Student: A tryptophan, the bulkiest side chain at this site, sits in a loop of an archaeal peptidyl-tRNA hydrolase. That enzyme is our target, and the binder is a nanobody.

The target sequence is MRWATSWSCFGRAHSCYGCCSQWTCPTPRPSQESRPMSSSSDSATLAVLVRQDLGMSAGKIAAQTAHAAVACSLKARKEASALFARWRSEHGRIVVLGVEDLEALEVHLEDAQAHRLVHHAVSDAGRTEVAPGTVTVLGIGPAPSSVLEVLVGRLEAL

The starting nanobody is QVQLQESGGGLVQPGGSLRLSCAASGRIFNVTGGSWFRQAPGKEREFVAVAQELLGSTFYADSVQGRFTVSRDDAKNTVYLQMNSLKPEDTAVYYCAIRILKRSGGVKRYWGQGTQVTVSS

Predicted structure:
Amino acid sequence: MRWATSWSCFGRAHSCYGCCSQWTCPTPRPSQESRPMSSSSDSATLAVLVRQDLGMSAGKIAAQTAHAAVACSLKARKEASALFARWRSEHGRIVVLGVEDLEALEVHLEDAQAHRLVHHAVSDAGRTEVAPGTVTVLGIGPAPSSVLEVLVGRLEAL
Amino acid sequence: QVQLQESGGGLVQPGGSLRLSCAASGRIFNVTGGSWFRQAPGKEREFVAVAQELLGSTFYADSVQGRFTVSRDDAKNTVYLQMNSLKPEDTAVYYCAIRILKRSGGVKRYWGQGTQVTVSS
Repeated sequence: MRWATSWSCFGRAHSCYGCCSQWTCPTPRPSQESRPMSSSSDSATLAVLVRQDLGMSAGKIAAQTAHAAVACSLKARKEASALFARWRSEHGRIVVLGVEDLEALEVHLEDAQAHRLVHHAVSDAGRTEVAPGTVTVLGIGPAPSSVLEVLVGRLEAL
Repeated sequence: QVQLQESGGGLVQPGGSLRLSCAASGRIFNVTGGSWFRQAPGKEREFVAVAQELLGSTFYADSVQGRFTVSRDDAKNTVYLQMNSLKPEDTAVYYCAIRILKRSGGVKRYWGQGTQVTVSS
């Protein structure tokens, strides 16, 4: 890898749908395997990335996060039904993470698109100090938790 | 300090092809992807394509899907955009962007200076 990266220093990123090296082996190895890197566990998470530069109140963050979670859940039920069903069976895990600004949020949107993950960007109606149509949060998922750990796992939990 | 140099722009007839290059130099570490954007006169900068390194994938805007191909040459620290079947609406300044993972856990984009592509009969 010429473009050096440290994103794999802790966990191993597994690519999207398809037979990757270890993550998508058709037959799970009988013993030992898949302990810390739960790629074969297929747990699912919905991440919501919140712009911290907007200074939103806790109540507004909660409302915007709820909008993202509802939109992502509805999209996943329609577009990724198996993954949605797994997420629901695992009690609908949601993590809320901070991003610095719109540019950082856009990078994660591009990652979600590149990996064909369900996503939804929420805009504020513009009744406050922010301009109408301001993107406030980005929901990504439900998606395989191992994929999200690679893409957003270093962000600060809120 | 990351420095990006785009090249390969120019004037081409509709249906023609161009290959853009984006050579990166400087502190090139923790790179998580390379991408291309474009900006036509009077319009906002728009996404064109990305080669994402974290999970090894590519993605294209709908307007260029099937005509453009993004690729990398890691030995040369260069990202390419092959543009085929060019249309007048592809006329724009094309920007390369490189994404670097920060210690804080965020990702920062660094932008090149841009190269003009003009598709005109």

How do they meet?

Tutor: Every structure here, and every gain, loss or tie, is a computational estimate. Numbering runs sequentially along each chain, without an antibody scheme. The nanobody's CDR3 lays positive charges against acidic target residues from E100 to D111, while CDR2 covers the target's A114, H115, V150 and L151. Binder residues V31, V79 and I98 touch a different tryptophan, the target's W3. This design is our first baseline.

Student: What happens with the binder replacement Q52K?

Tutor: Predicted binding is much weaker. Q52, in CDR2, hydrogen-bonds to the target's D111. Lysine might seem a natural partner for aspartate, but the variant has no reliable pose. Its length or charge may fit poorly here.

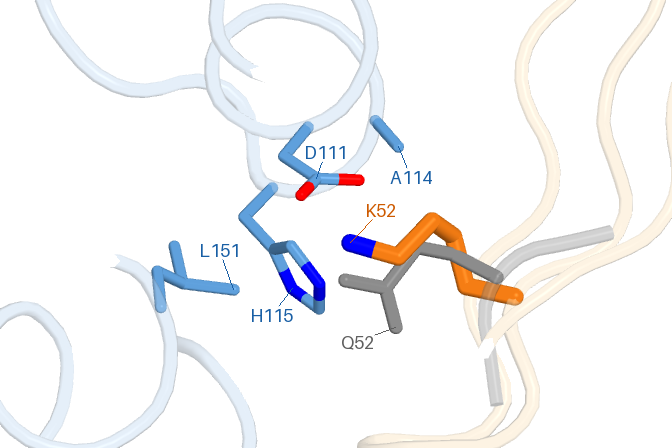
Q52K laid onto the earlier pose near D111, A114, H115 and L151, with the old side chain gray, the new one orange and target residues blue. Dashes in these pictures mark polar contacts in a single prediction; the description keeps to bonds found in a majority of the models.

Student: And N30L, in CDR1?

Tutor: Predicted affinity falls. N30 only grazes the target's T5, and with leucine the complex cannot be placed confidently. So light a contact does not explain the loss.

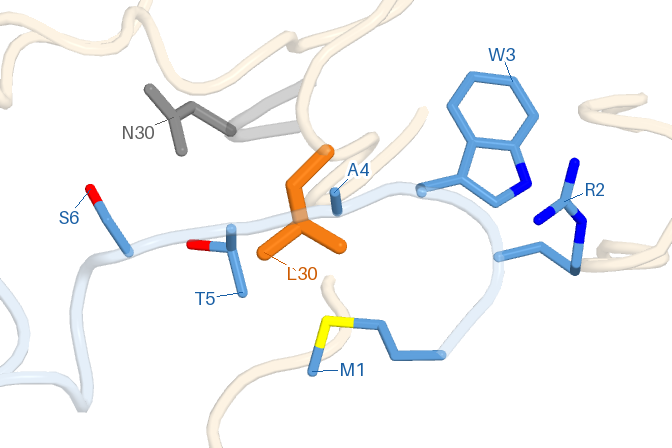
N30L laid onto the earlier pose beside target residues M1 to S6.

Student: What does F59I do?

Tutor: It makes predicted binding far weaker. F59, in CDR2, rests on the target's A114, and isoleucine leaves the pose uncertain. A broad, flat ring may cover that small alanine better than a branched chain can.

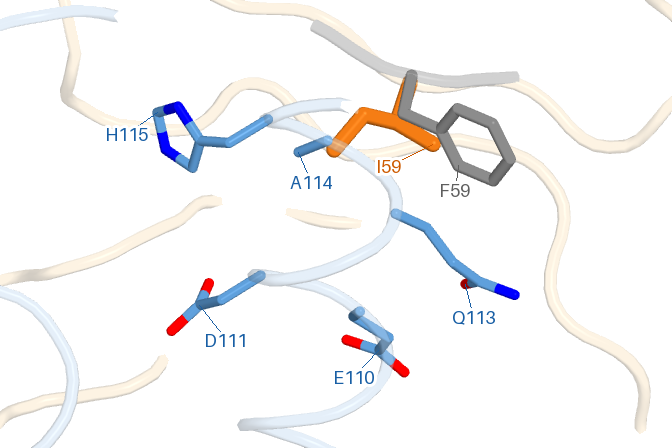
F59I laid onto the earlier pose near the target's E110, D111, Q113, A114 and H115.

Student: How does N30G/V31T fare?

Tutor: Predicted binding is weaker, with no dependable pose. Glycine removes the side chain that brushes the target's T5, and threonine puts a hydroxyl where V31 lies against the target's W3. This step cannot separate their effects.

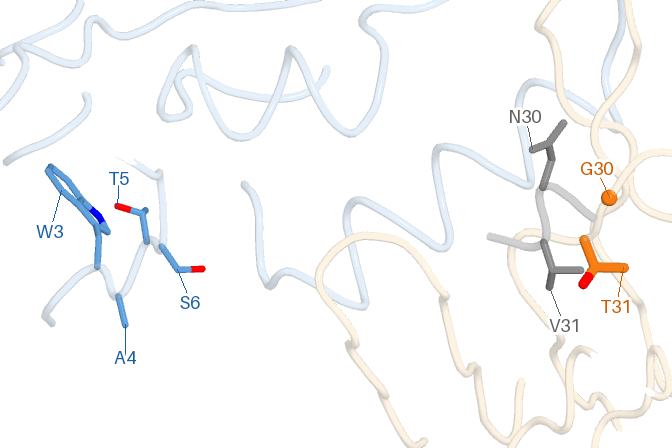
N30G/V31T with the target's W3, A4, T5 and S6.

Student: What about I98F, in CDR3?

Tutor: Predicted affinity drops. I98 sits against the target's W3, whereas phenylalanine finds no lasting contact and the pose moves. The larger ring probably does not fit the same space.

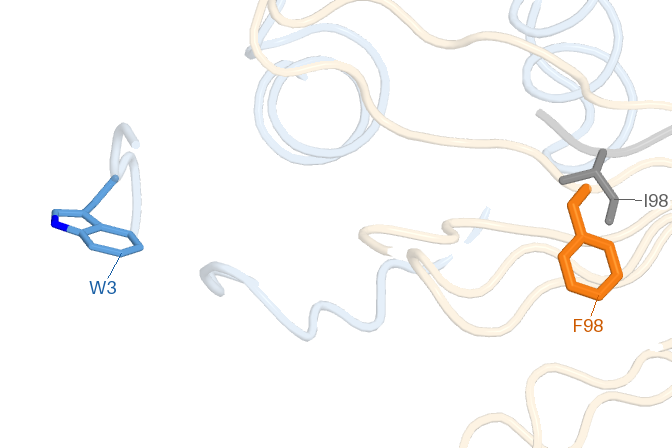
I98F with the target's W3.

Student: And N30G by itself?

Tutor: Predicted binding is weaker, and the pose is unresolved. So the earlier pair's loss need not come from V31T. Since leucine and glycine both fall short, a small polar side chain may help shape CDR1, beyond its faint touch on the target's T5.

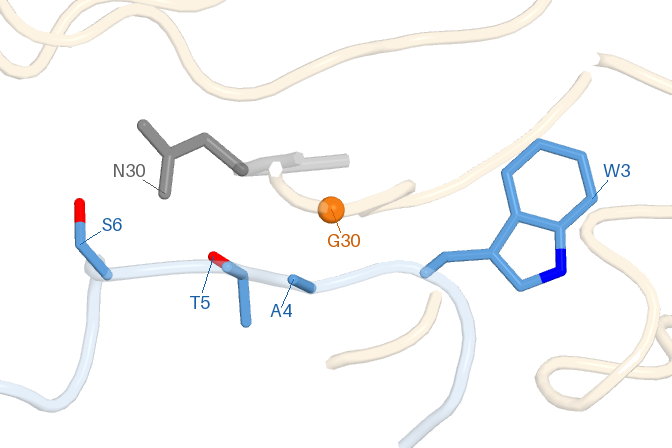
N30G laid onto the earlier pose beside the target's W3, A4, T5 and S6.

Student: What comes of G56T/K102D?

Tutor: A large fall in predicted affinity, and no trustworthy pose. G56, in CDR2, has no stable target contact, but K102, in CDR3, forms a salt bridge with the target's E100. Aspartate would turn that attraction into repulsion, though threonine could also strain a turn suited to glycine. The baseline is still the starting design.

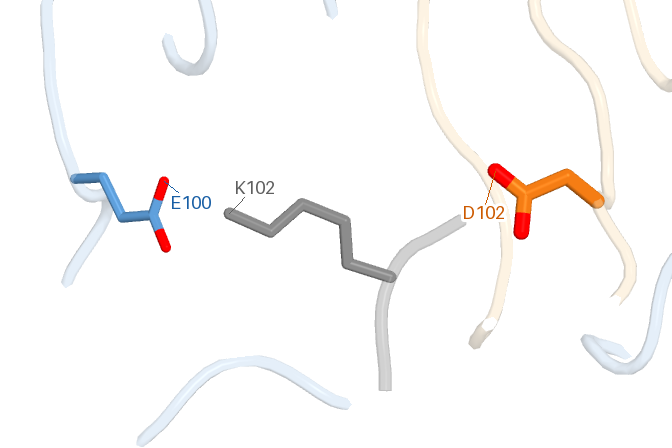
K102D laid onto the earlier pose beside the target's E100.

Student: What does E53W do in CDR2?

Tutor: Predicted binding is much stronger, and this becomes the baseline. E53 only skims the target's W3 and W7, and the tryptophan has no persistent contact of its own. Instead the pose shifts: binder S57 settles on target A114, the backbone of binder T58 hydrogen-bonds to target R116, and binder V107 meets target A104. Binder Q52 loses its hydrogen bond to D111. The benefit seems indirect, perhaps from reshaping CDR2 or removing a negative charge near an acidic surface.

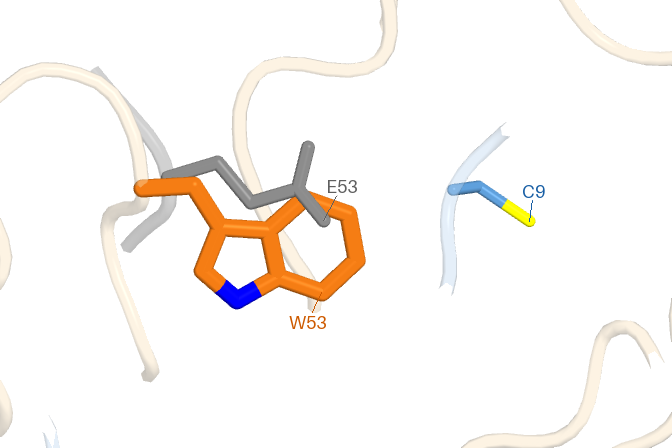
E53W, with the old binder laid onto the new pose, near the target's C9.

Student: How about R99M?

Tutor: Predicted affinity falls sharply. In this baseline, R99 of CDR3 lies on the target's V107 and forms salt bridges with its E110 and D111. Methionine keeps a long, greasy chain but no charge, and no convincing pose emerges. That suggests packing alone is not enough here.

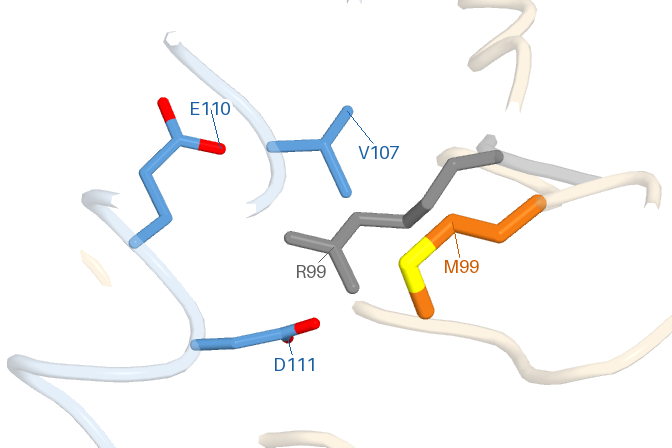
R99M with the target's V107, E110 and D111.

Student: And R103I, in the same loop?

Tutor: Predicted binding weakens. The binder's R103 scarcely reaches the target's R154, while isoleucine holds no contact and the pose changes. The contacts say little about why, though losing positive charge near an acidic site may matter.

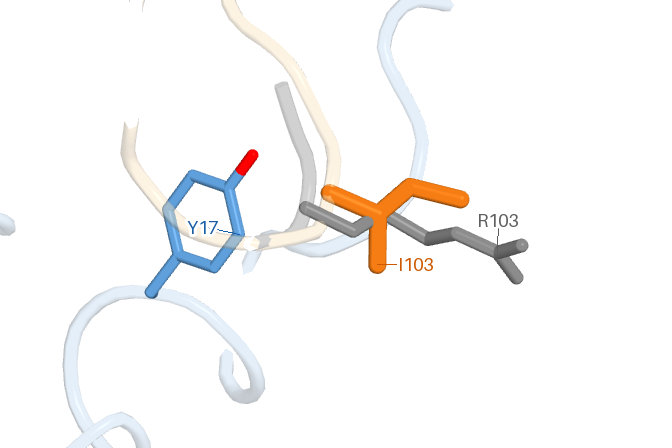
R103I, with the old binder laid onto the new pose, near the target's Y17.

Student: What is the result of V31T/G56D?

Tutor: Weaker predicted binding, so the E53W baseline stays. Neither new side chain holds on to the target; before, V31 had no firm contact and G56 just brushed the target's E33. As the pose shifts, binder Q52 trades packing on D111 for a hydrogen bond and reaches L151. However, binder S57 leaves A114 and T58 loses its backbone bond to R116, which may outweigh those gains.

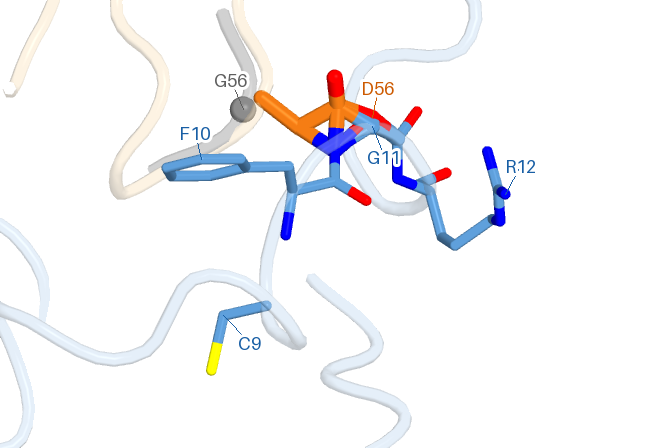
G56D, with the old binder laid onto the new pose, near the target's C9, F10, G11 and R12.

Student: And Q52E/G56D?

Tutor: Predicted affinity rises, and both replacements join the baseline. Where Q52 rested on the target's D111, E52 lies against D111, H115 and L151 and hydrogen-bonds to H115. In the adjusted pose, binder L55 also reaches target V147, while D56 has no regular partner. A carboxylate can accept a hydrogen bond from histidine, which would fit lysine's poor showing at 52. Still, neither replacement appears alone, so the credit stays with the pair.

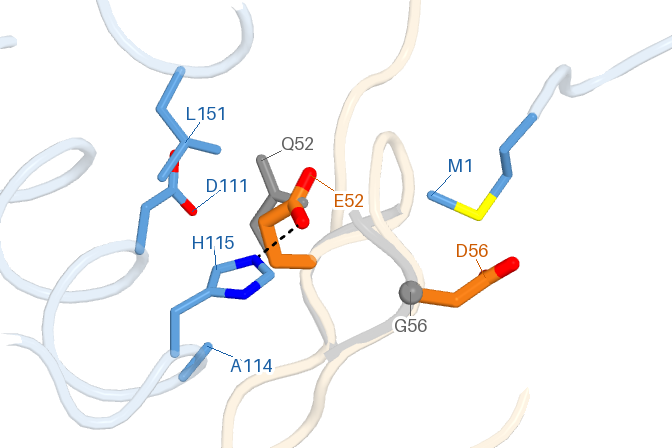
Q52E/G56D, with the old binder laid onto the new pose, near the target's M1, D111, A114, H115 and L151.

Student: What does F29Q change?

Tutor: Predicted binding is about the same, and the baseline stands. The pose moves, but neither side chain at this CDR1 position keeps a target contact, which may be why the swap is tolerated.

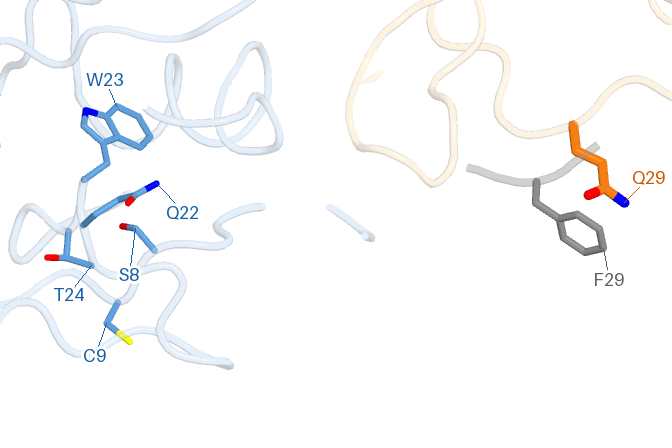
F29Q with the target's S8, C9, Q22, W23 and T24.

Student: How does L54N/L101D turn out?

Tutor: Predicted binding is far weaker. L54, in CDR2, packs against the target's V150, which the polar asparagine hardly reaches. In CDR3, D101 keeps leucine's contact with the target's R154 and adds a salt bridge. Yet the pose shifts, parting binder V50 from target A114 and binder V107 from target H108, and breaking the bridge from binder R109 to target E103. A new ion pair does not guarantee a net gain, although either replacement could be responsible.

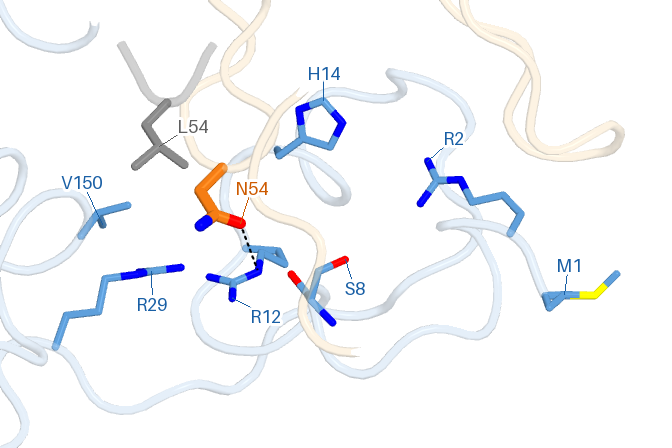
L54N with target residues including V150, R12, H14 and R29.

Student: What about V31L/T58M?

Tutor: Predicted affinity drops steeply. V31 lightly touches the target's W23, and leucine loses that touch. T58 skims the target's A114 and R116, while M58 makes a backbone hydrogen bond to R116, which needs no particular side chain. Meanwhile binder S57 comes off target A114, and binder V107 off target A104 and H108. The added bulk at either position may unseat the nanobody.

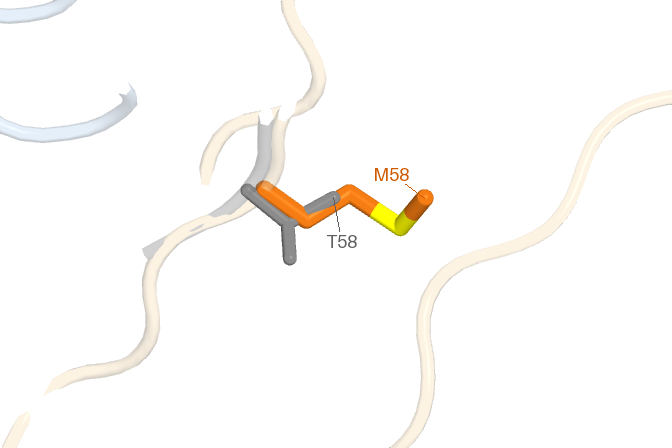
T58M, with the old binder laid onto the new pose and no target residue close enough to draw.

Student: And N30D?

Tutor: Predicted binding is stronger, making this the new baseline. N30 grazes the target's W23, and aspartate only grazes W23 and C25. The larger change is around it: the pose shifts, binder A24 packs against W23, binder V31 forms a backbone-to-backbone hydrogen bond with it, and framework D74 hydrogen-bonds to it too. Aspartate stays small and polar, unlike leucine or glycine, and may help CDR1 settle around the tryptophan.

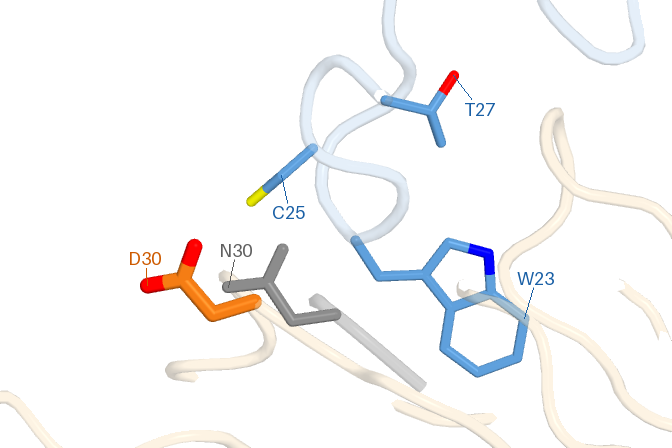
N30D with the target's W23, C25 and T27.

Student: What happens with I28Y?

Tutor: Predicted affinity falls a long way. I28, in CDR1, lies against the target's W23, but tyrosine makes no lasting contact. The pose moves, binder A24 and V31 both lose their packing on W23, and V31's backbone bond goes too. Tyrosine is probably too large for this cluster.

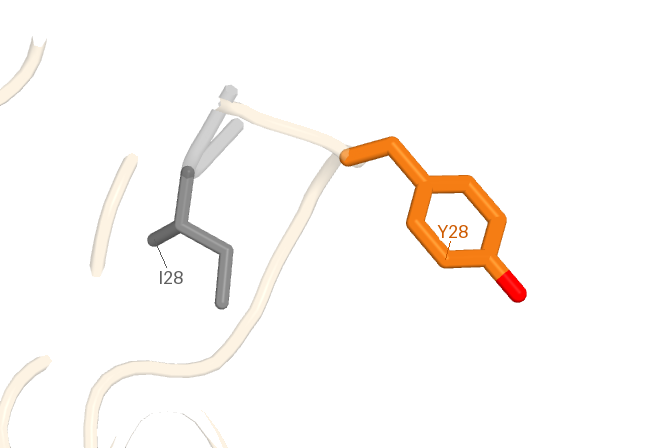
I28Y, with the old binder laid onto the new pose and no target residue close enough to draw.

Student: Which design comes out best overall?

Tutor: The one carrying N30D/Q52E/E53W/G56D. Its predicted binding is much stronger than the starting design's, and its interface is modelled with confidence.

Its sequence is QVQLQESGGGLVQPGGSLRLSCAASGRIFDVTGGSWFRQAPGKEREFVAVAEWLLDSTFYADSVQGRFTVSRDDAKNTVYLQMNSLKPEDTAVYYCAIRILKRSGGVKRYWGQGTQVTVSS

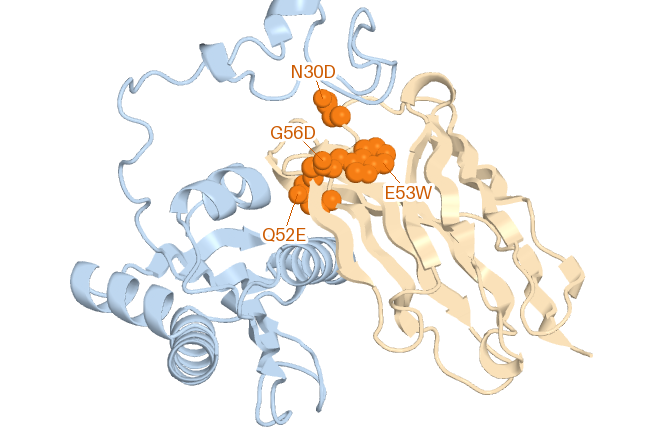
The final complex, with the target pale blue, the binder pale orange and side chains that differ from the start as orange spheres.

Student: So what does this target want from a binder?

Tutor: The predictions favor positive charge against its acidic stretch. Binder R99 pairs with target E110 and D111, K102 with E100, and R109 with E103, E106 and E110.

Beside that, they favor hydrophobic cover: binder F59 on target Q113 and A114, L54 on V150, L55 on H115, V147, V150 and L151, and L101 on R154. The target's H115 takes hydrogen bonds from binder E52 and S57.

Around the target's W23, the predictions favor a snug pocket, formed by binder A24, I28, V31, W53, N77 and V79, with hydrogen bonds from D74 and the backbone of V31. Aspartate is the preferred neighbor at binder position 30.

They disfavor removing CDR3's positive charges, lysine at 52, isoleucine in place of the ring at 59, leucine or glycine at 30, and aromatic bulk at 28 or 98. They also count against making 54 and 101 polar together, or enlarging 31 and 58 together.